# Minibinder substitutions against calcium/calmodulin dependent protein kinase II

The target was calcium/calmodulin dependent protein kinase II from Hyphomicrobiales, possibly a single domain of it.

Target sequence: MVANYAPDAVLLPTLSKKVRYTQKEREDYFRGFLKKKPVGHIDSRTIRTGCNEALDTGTYTFTFGDGSKAAARYTFTYGWNGKNWVITSHHSSAMPQ

Starting binder: MPPPFTEDEASFLQYSAMLSELAELYEEVDDPEDRRYAARFARIILREVRKLRVADPERKERVIRDFERAFEELQ

Structure prediction before any mutation:
Amino acid sequence: MVANYAPDAVLLPTLSKKVRYTQKEREDYFRGFLKKKPVGHIDSRTIRTGCNEALDTGTYTFTFGDGSKAAARYTFTYGWNGKNWVITSHHSSAMPQ
Amino acid sequence: MPPPFTEDEASFLQYSAMLSELAELYEEVDDPEDRRYAARFARIILREVRKLRVADPERKERVIRDFERAFEELQ
Repeated sequence: MVANYAPDAVLLPTLSKKVRYTQKEREDYFRGFLKKKPVGHIDSRTIRTGCNEALDTGTYTFTFGDGSKAAARYTFTYGWNGKNWVITSHHSSAMPQ
Repeated sequence: MPPPFTEDEASFLQYSAMLSELAELYEEVDDPEDRRYAARFARIILREVRKLRVADPERKERVIRDFERAFEELQ
């Protein structure tokens, strides 16, 4: 895995609020998402930084091959591990299509 | 002391995470259409990564090469 992750970082693509999903179910959902041919854009973004940590929050919109759209809010947190900035957590909440 | 955390640094980490997920999916799927779509999205993301002004440009270059090798269609 790339050096950009903390070992316990959570990366949840737009699975929203179904935290009980297994890893296989999240992978199956992500695979199904790609088949819809999404193109994503960040619509708004705010970054706040402290000494060894940072917060990145905003909104993004996906446009799919059938012309439909999905918007979501996101939050990423980051930490400095002494050598690199790494993602420490990620949360996203999307509205169902 | 950490280097400044900029929008480009945040995007680099996010895009790298997305590429890692796509590479794992690409390795798992057998359907050629699914593999082609994963590689197409990886190409779009890598193109954005190249535009980023990061604190360690040599690390950025290594990450780009590693992901380009992970997707057969990009070689």

Every structure and outcome here was predicted computationally, and none was measured in a lab.

## 1. p.Ala10Leu

Binder Ala10, in helix 1, rested against target Tyr78. p.Ala10Leu left a weaker predicted binder than the reference (the best design so far, here the starting one) and was dropped. No reliable pose emerged. Leucine was probably too bulky for a spot where a methyl group already reached the target.

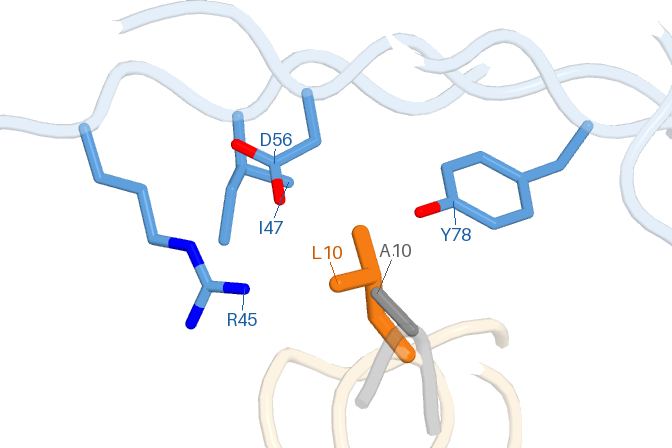
p.Ala10Leu with target Arg45, Ile47, Asp56 and Tyr78, showing the old side chain in gray, the new in orange and target residues in blue. Dashes in these pictures mark polar contacts in a single prediction; the text counts only contacts that most of the models share.

## 2. p.Glu7Thr + p.Leu13Arg

In helix 1, binder Glu7 lay against target Arg45 and Ile47, and Leu13 against target Asn4, Tyr78, Trp85 and Ile87. Once both substitutions were in, predicted affinity was lower, and they were discarded. The binder could not be placed with confidence. Losing an acid near target Arg45 or crowding a long cation into the aromatic patch could each have been responsible.

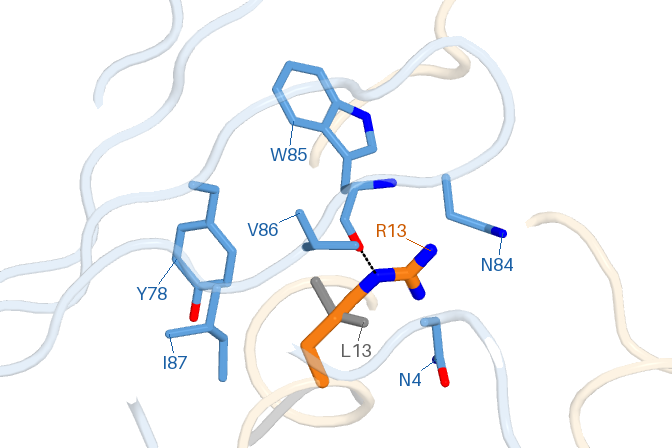
p.Leu13Arg with target Asn4, Tyr78, Trp85 and Ile87.

## 3. p.Ser16Asn

Binder Ser16, in helix 1, only grazed target Val2 and Asn4. p.Ser16Asn rendered the modelled binder no more or less sticky, so the reference stayed. Asn16 made no lasting contact. As the pose shifted, binder Met18 gained target Leu12, while binder Ala17 and Leu22 lost target Tyr5 and Leu34, perhaps an even trade.

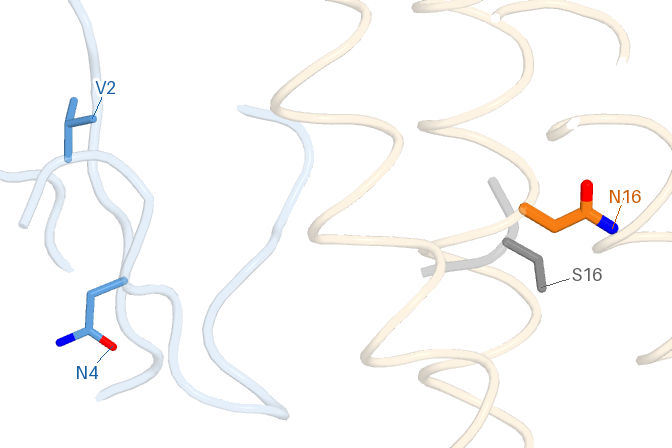
p.Ser16Asn with target Val2 and Asn4.

## 4. p.Phe5Trp + p.Glu7Tyr

Binder Phe5, in the N-terminal loop, nestled among target Ile47, Thr49, Ala54, Tyr78 and Trp85, while Glu7 met target Arg45 and Ile47. This variant was predicted to bind less tightly than the reference and was set aside. It gave no dependable pose. Tryptophan may have overfilled the pocket, although tyrosine also added bulk and removed a charge.

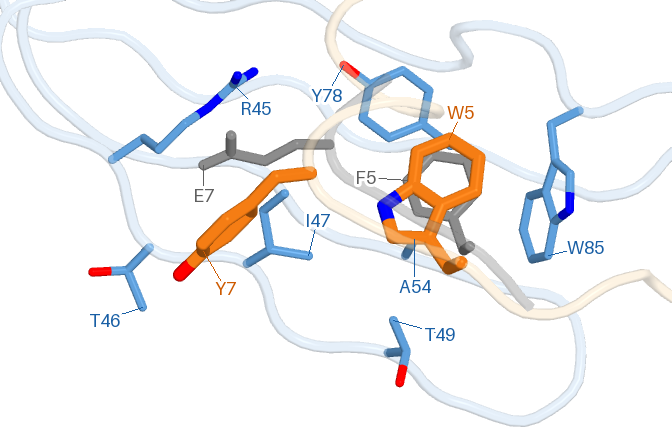
p.Phe5Trp + p.Glu7Tyr with target Arg45, Ile47, Thr49, Ala54, Tyr78 and Trp85.

## 5. p.Tyr37Ala

Binder Tyr37, in helix 2, leaned on target Lys37. After p.Tyr37Ala, the binder was expected to bind tighter, and it became the reference. Ala37 had no stable contact, but the pose moved and binder Asp34 formed a salt bridge with target Arg31. Removing the ring plausibly let the helix settle more favorably.

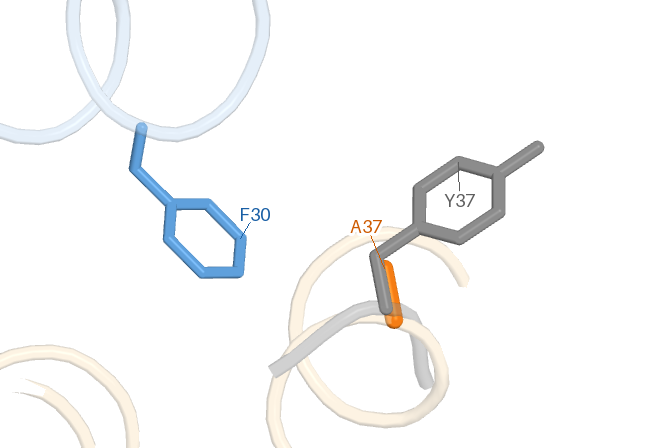
p.Tyr37Ala with target Phe30, the old binder overlaid on the new pose.

## 6. p.Arg40Trp

Binder Arg40, in helix 2, had no consistent target partner. p.Arg40Trp left an equally good predicted binder and was not kept. Trp40 found no partner either, which probably explained the indifference, though binder Glu28 picked up target Gln23.

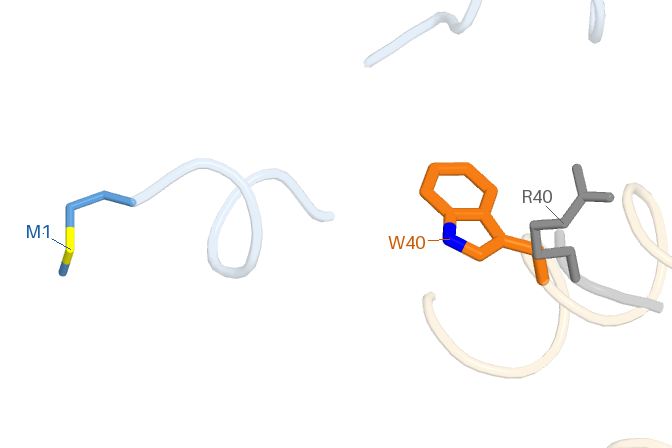
p.Arg40Trp with target Met1.

## 7. p.Glu21Ala + p.Ile44Gln

Neither binder Glu21 (helix 1) nor Ile44 (helix 2) held a steady contact in the reference. With both substituted, computed affinity was essentially unchanged, and the reference stood. Ala21 brushed target Phe30 and Leu34, and Gln44 brushed target Val39, apparently too lightly to matter. Binder Ala10 regained target Tyr78, while binder Phe5 lost target Ile47.

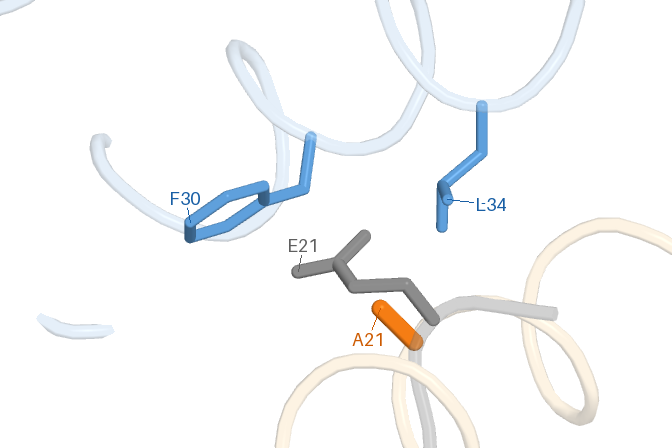
p.Glu21Ala with target Phe30 and Leu34, the old binder overlaid on the new pose.

## 8. p.Pro2Asp + p.Ala10Lys

Binder Pro2, in the N-terminal loop, sat against target Trp80 and Trp85. Binder Ala10 lightly touched target Arg45, Ile47, Asp56 and Tyr78. The pair rendered the modelled binder far less sticky and was rejected. No trustworthy pose was found. Aspartate is a poor replacement for proline against tryptophan rings, and lysine may have crowded position 10 as leucine seemed to, but their effects could not be separated.

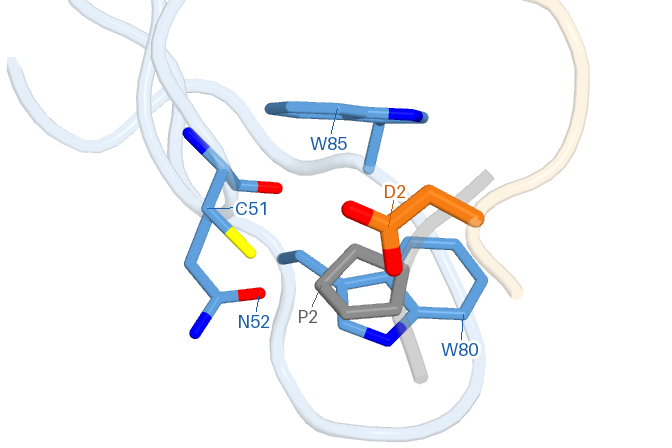
p.Pro2Asp with target Cys51, Asn52, Trp80 and Trp85.

## 9. p.Arg40Trp + p.Phe41Tyr

In helix 2, binder Arg40 lacked a partner, while Phe41 contacted target Val10, Leu12 and Leu34. This variant was predicted to bind more tightly and became the reference.

In a shifted pose, Trp40 reached target Val2. Tyr41 lay against target Leu34, Lys37 and Pro38, and hydrogen bonded to the Pro38 backbone. Binder Glu24 gained a salt bridge to target Arg26, and binder Leu25 and Glu28 met target Glu27 and Gln23. Since p.Arg40Trp alone had been neutral, the tyrosine's added hydroxyl likely mattered, possibly in cooperation with Trp40.

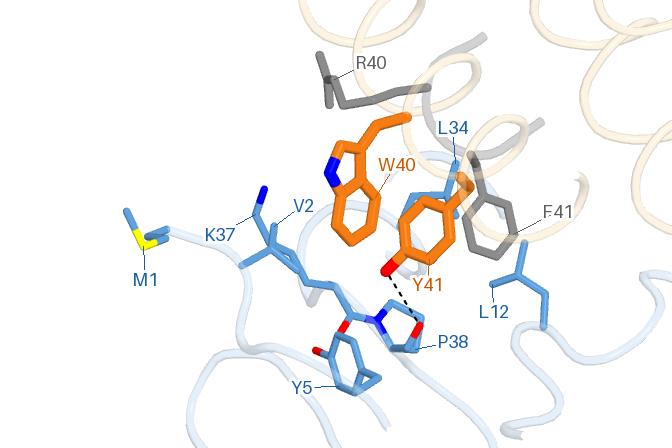
p.Arg40Trp + p.Phe41Tyr with target Val2, Leu12, Leu34, Lys37 and Pro38.

## 10. p.Asp56Asn

Binder Asp56, in a loop, made no sustained target contact. After p.Asp56Asn, the binder was expected to bind as before, and the substitution was not retained. Asn56 skimmed target Asn84, while binder Arg59 lost its hydrogen bond to that residue, suggesting that this bond was dispensable.

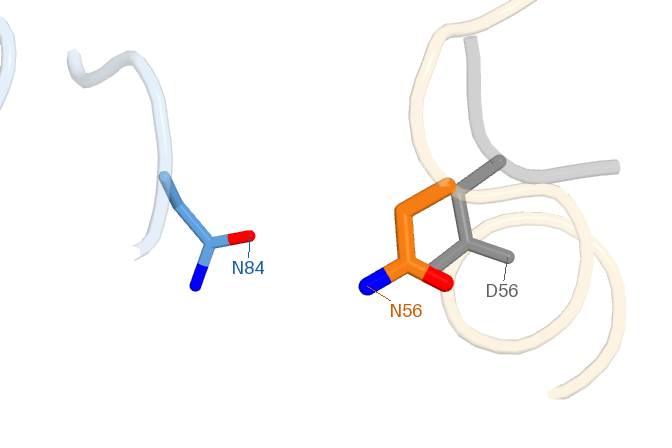
Binder substitution p.Asp56Asn with target Asn84.

## 11. p.Glu24Asp + p.Arg59Thr

Binder Glu24 (helix 1) formed a salt bridge with target Arg26, and binder Arg59 (helix 3) lay against target Asn84 and hydrogen bonded to it. These substitutions left a weaker predicted binder and were dropped. Both new residues lost steady contact, probably because they were too short. Variant 10 hinted that the Asn84 hydrogen bond was not the main loss.

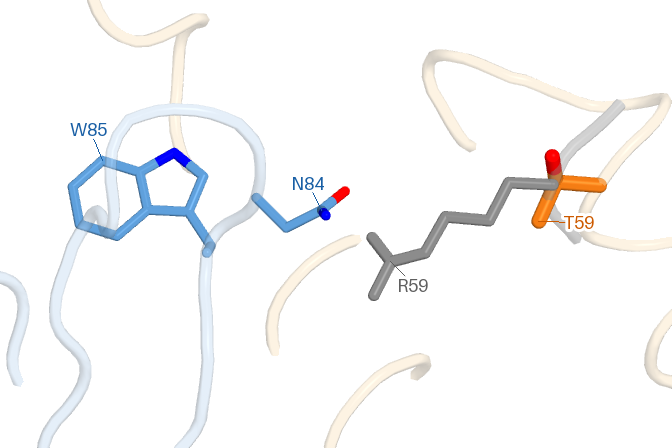
p.Arg59Thr with target Asn84 and Trp85.

## 12. p.Lys51Phe

Binder Lys51, in helix 2, made only glancing contact with target Pro7. Once p.Lys51Phe was in, predicted affinity was about the same, so the reference remained. Phe51 found no partner. The pose shifted, and binder Glu24, Leu25 and Glu28 lost target Arg26, Glu27 and Gln23. The contacts did not explain why this cost so little.

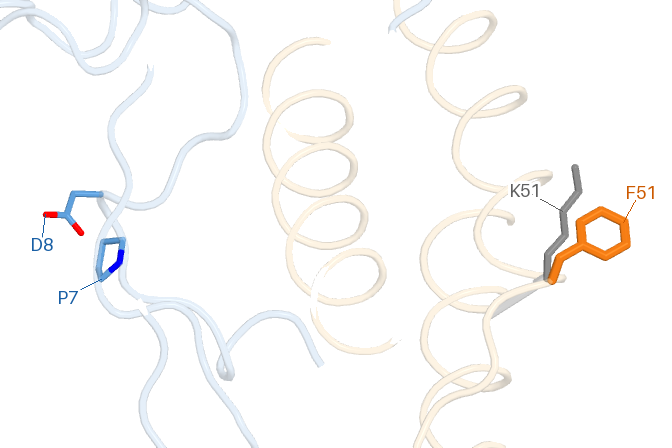
p.Lys51Phe with target Pro7 and Asp8.

## 13. p.Leu13Glu + p.Leu25Tyr

In helix 1, binder Leu13 pressed against target Tyr78, Trp85 and Ile87, and Leu25 against target Glu27 and Phe30. The pair rendered the modelled binder far stickier and became the reference.

Glu13 kept the same partners, presumably through its methylene groups, while Tyr25 extended to target Leu34 as well. The pose shifted, bringing binder Trp40 onto target Pro38 and binder Tyr41 onto target Phe33, and taking binder Met18 off target Leu12. The larger ring at 25 may have covered the target helix better, but neither substitution was tested alone.

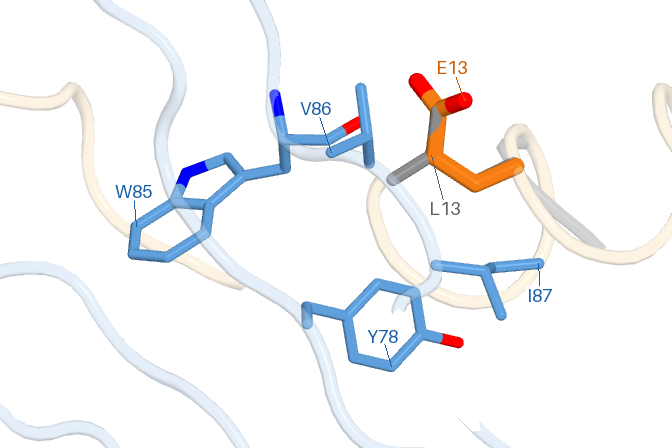
p.Leu13Glu with target Tyr78, Trp85 and Ile87.

## 14. p.Met18Leu + p.Glu48Asn

Binder Met18 (helix 1) touched target Leu11, and Glu48 (helix 2) had no regular partner. This variant was predicted to bind about as tightly as the reference and was not adopted. Leu18 moved to target Leu12, Asn48 hydrogen bonded to the backbone of target Asp8, and binder Ala10 gained a backbone hydrogen bond to target Tyr78. The new bonds may simply have replaced bonds to water.

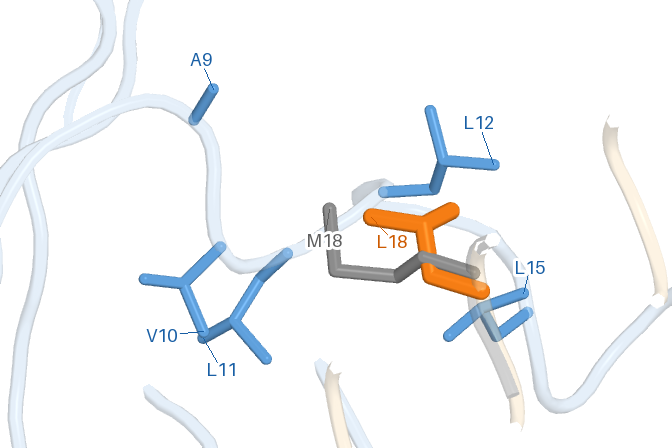
p.Met18Leu with target Val10, Leu11, Leu12 and Leu15.

## 15. p.Asp34Glu + p.Ala38Gly

In helix 2, binder Asp34 lay against target Arg31 in a salt bridge, and Ala38 just reached target Leu34. After both substitutions, the binder was expected to bind far more loosely, and they were discarded.

Glu34 lost the bridge and merely grazed target Lys35, while Gly38 held no contact. In the altered pose, binder Glu28, Val29 and Trp40 lost target Gln23, Glu27 and Pro38. Gains elsewhere, including hydrogen bonds from binder Ala10 and Tyr41, did not compensate. The longer acid may have fitted poorly, or glycine may have loosened the helix.

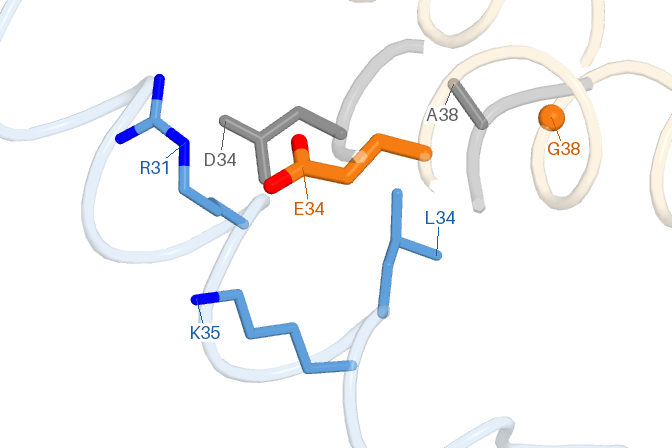
p.Asp34Glu + p.Ala38Gly with target Arg31, Leu34 and Lys35.

## 16. p.Met18Leu

Binder Met18 again started against target Leu11. On its own, p.Met18Leu left an equally good predicted binder, and the reference stayed. Leu18 contacted target Val10 and Pro13, binder Glu21 met target Phe30, and binder Ala10 again made a backbone hydrogen bond to target Tyr78. This target loop seemed to accept either hydrophobic side chain.

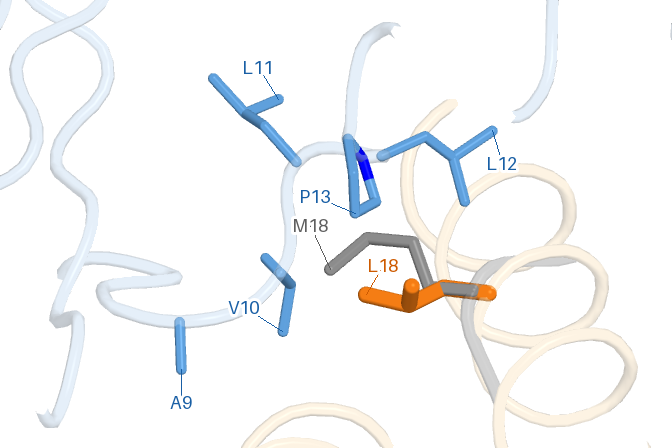
p.Met18Leu with target Val10, Leu11, Leu12 and Pro13.

## What the target wants from a binder

The best design was variant 13, carrying p.Leu13Glu + p.Leu25Tyr + p.Tyr37Ala + p.Arg40Trp + p.Phe41Tyr. It was predicted to bind far better than the starting binder, with a confidently modelled interface.

Final binder: MPPPFTEDEASFEQYSAMLSELAEYYEEVDDPEDRRAAAWYARIILREVRKLRVADPERKERVIRDFERAFEELQ

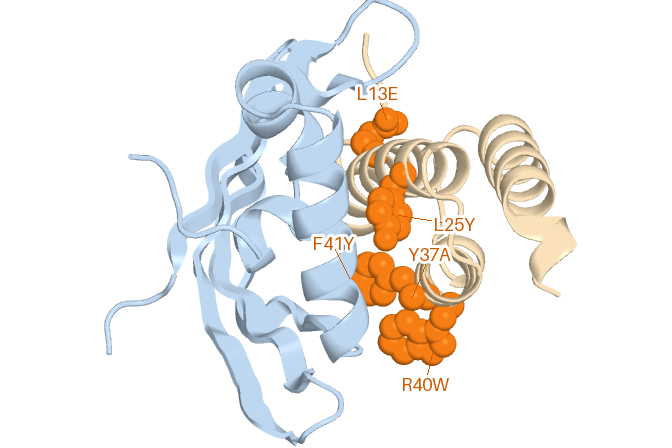
The whole final complex, with the target pale blue, the binder pale orange and side chains that differ from the start as orange spheres.

Along the target's strands, the predictions favored keeping the binder's close-fitting N-terminal residues: Pro2 and Pro3 at target Trp80 and Trp85, Phe5 in the pocket around target Ala54, and a small Ala10. Binder Glu7 stayed beside target Arg45, and Glu13 was accommodated against target Tyr78, Trp85 and Ile87. Binder Ser11 hydrogen bonded to target Arg45, and Gln14 to target Asp56 and Tyr78, though neither was varied.

Around target Phe30, Phe33, Leu34 and Pro38, the favored design used aromatic rings at binder positions 25, 40 and 41, with alanine at 37. Polar contacts came from binder Glu24 to target Arg26, binder Asp34 to target Arg31, and binder Arg59 to target Asn84.

The predictions argued against enlarging binder position 10. With less certainty, because these substitutions came in pairs, they also disfavored replacing Pro2, Phe5 or Glu7, putting arginine at 13 or glycine at 38, and changing side-chain length at 24, 34 or 59.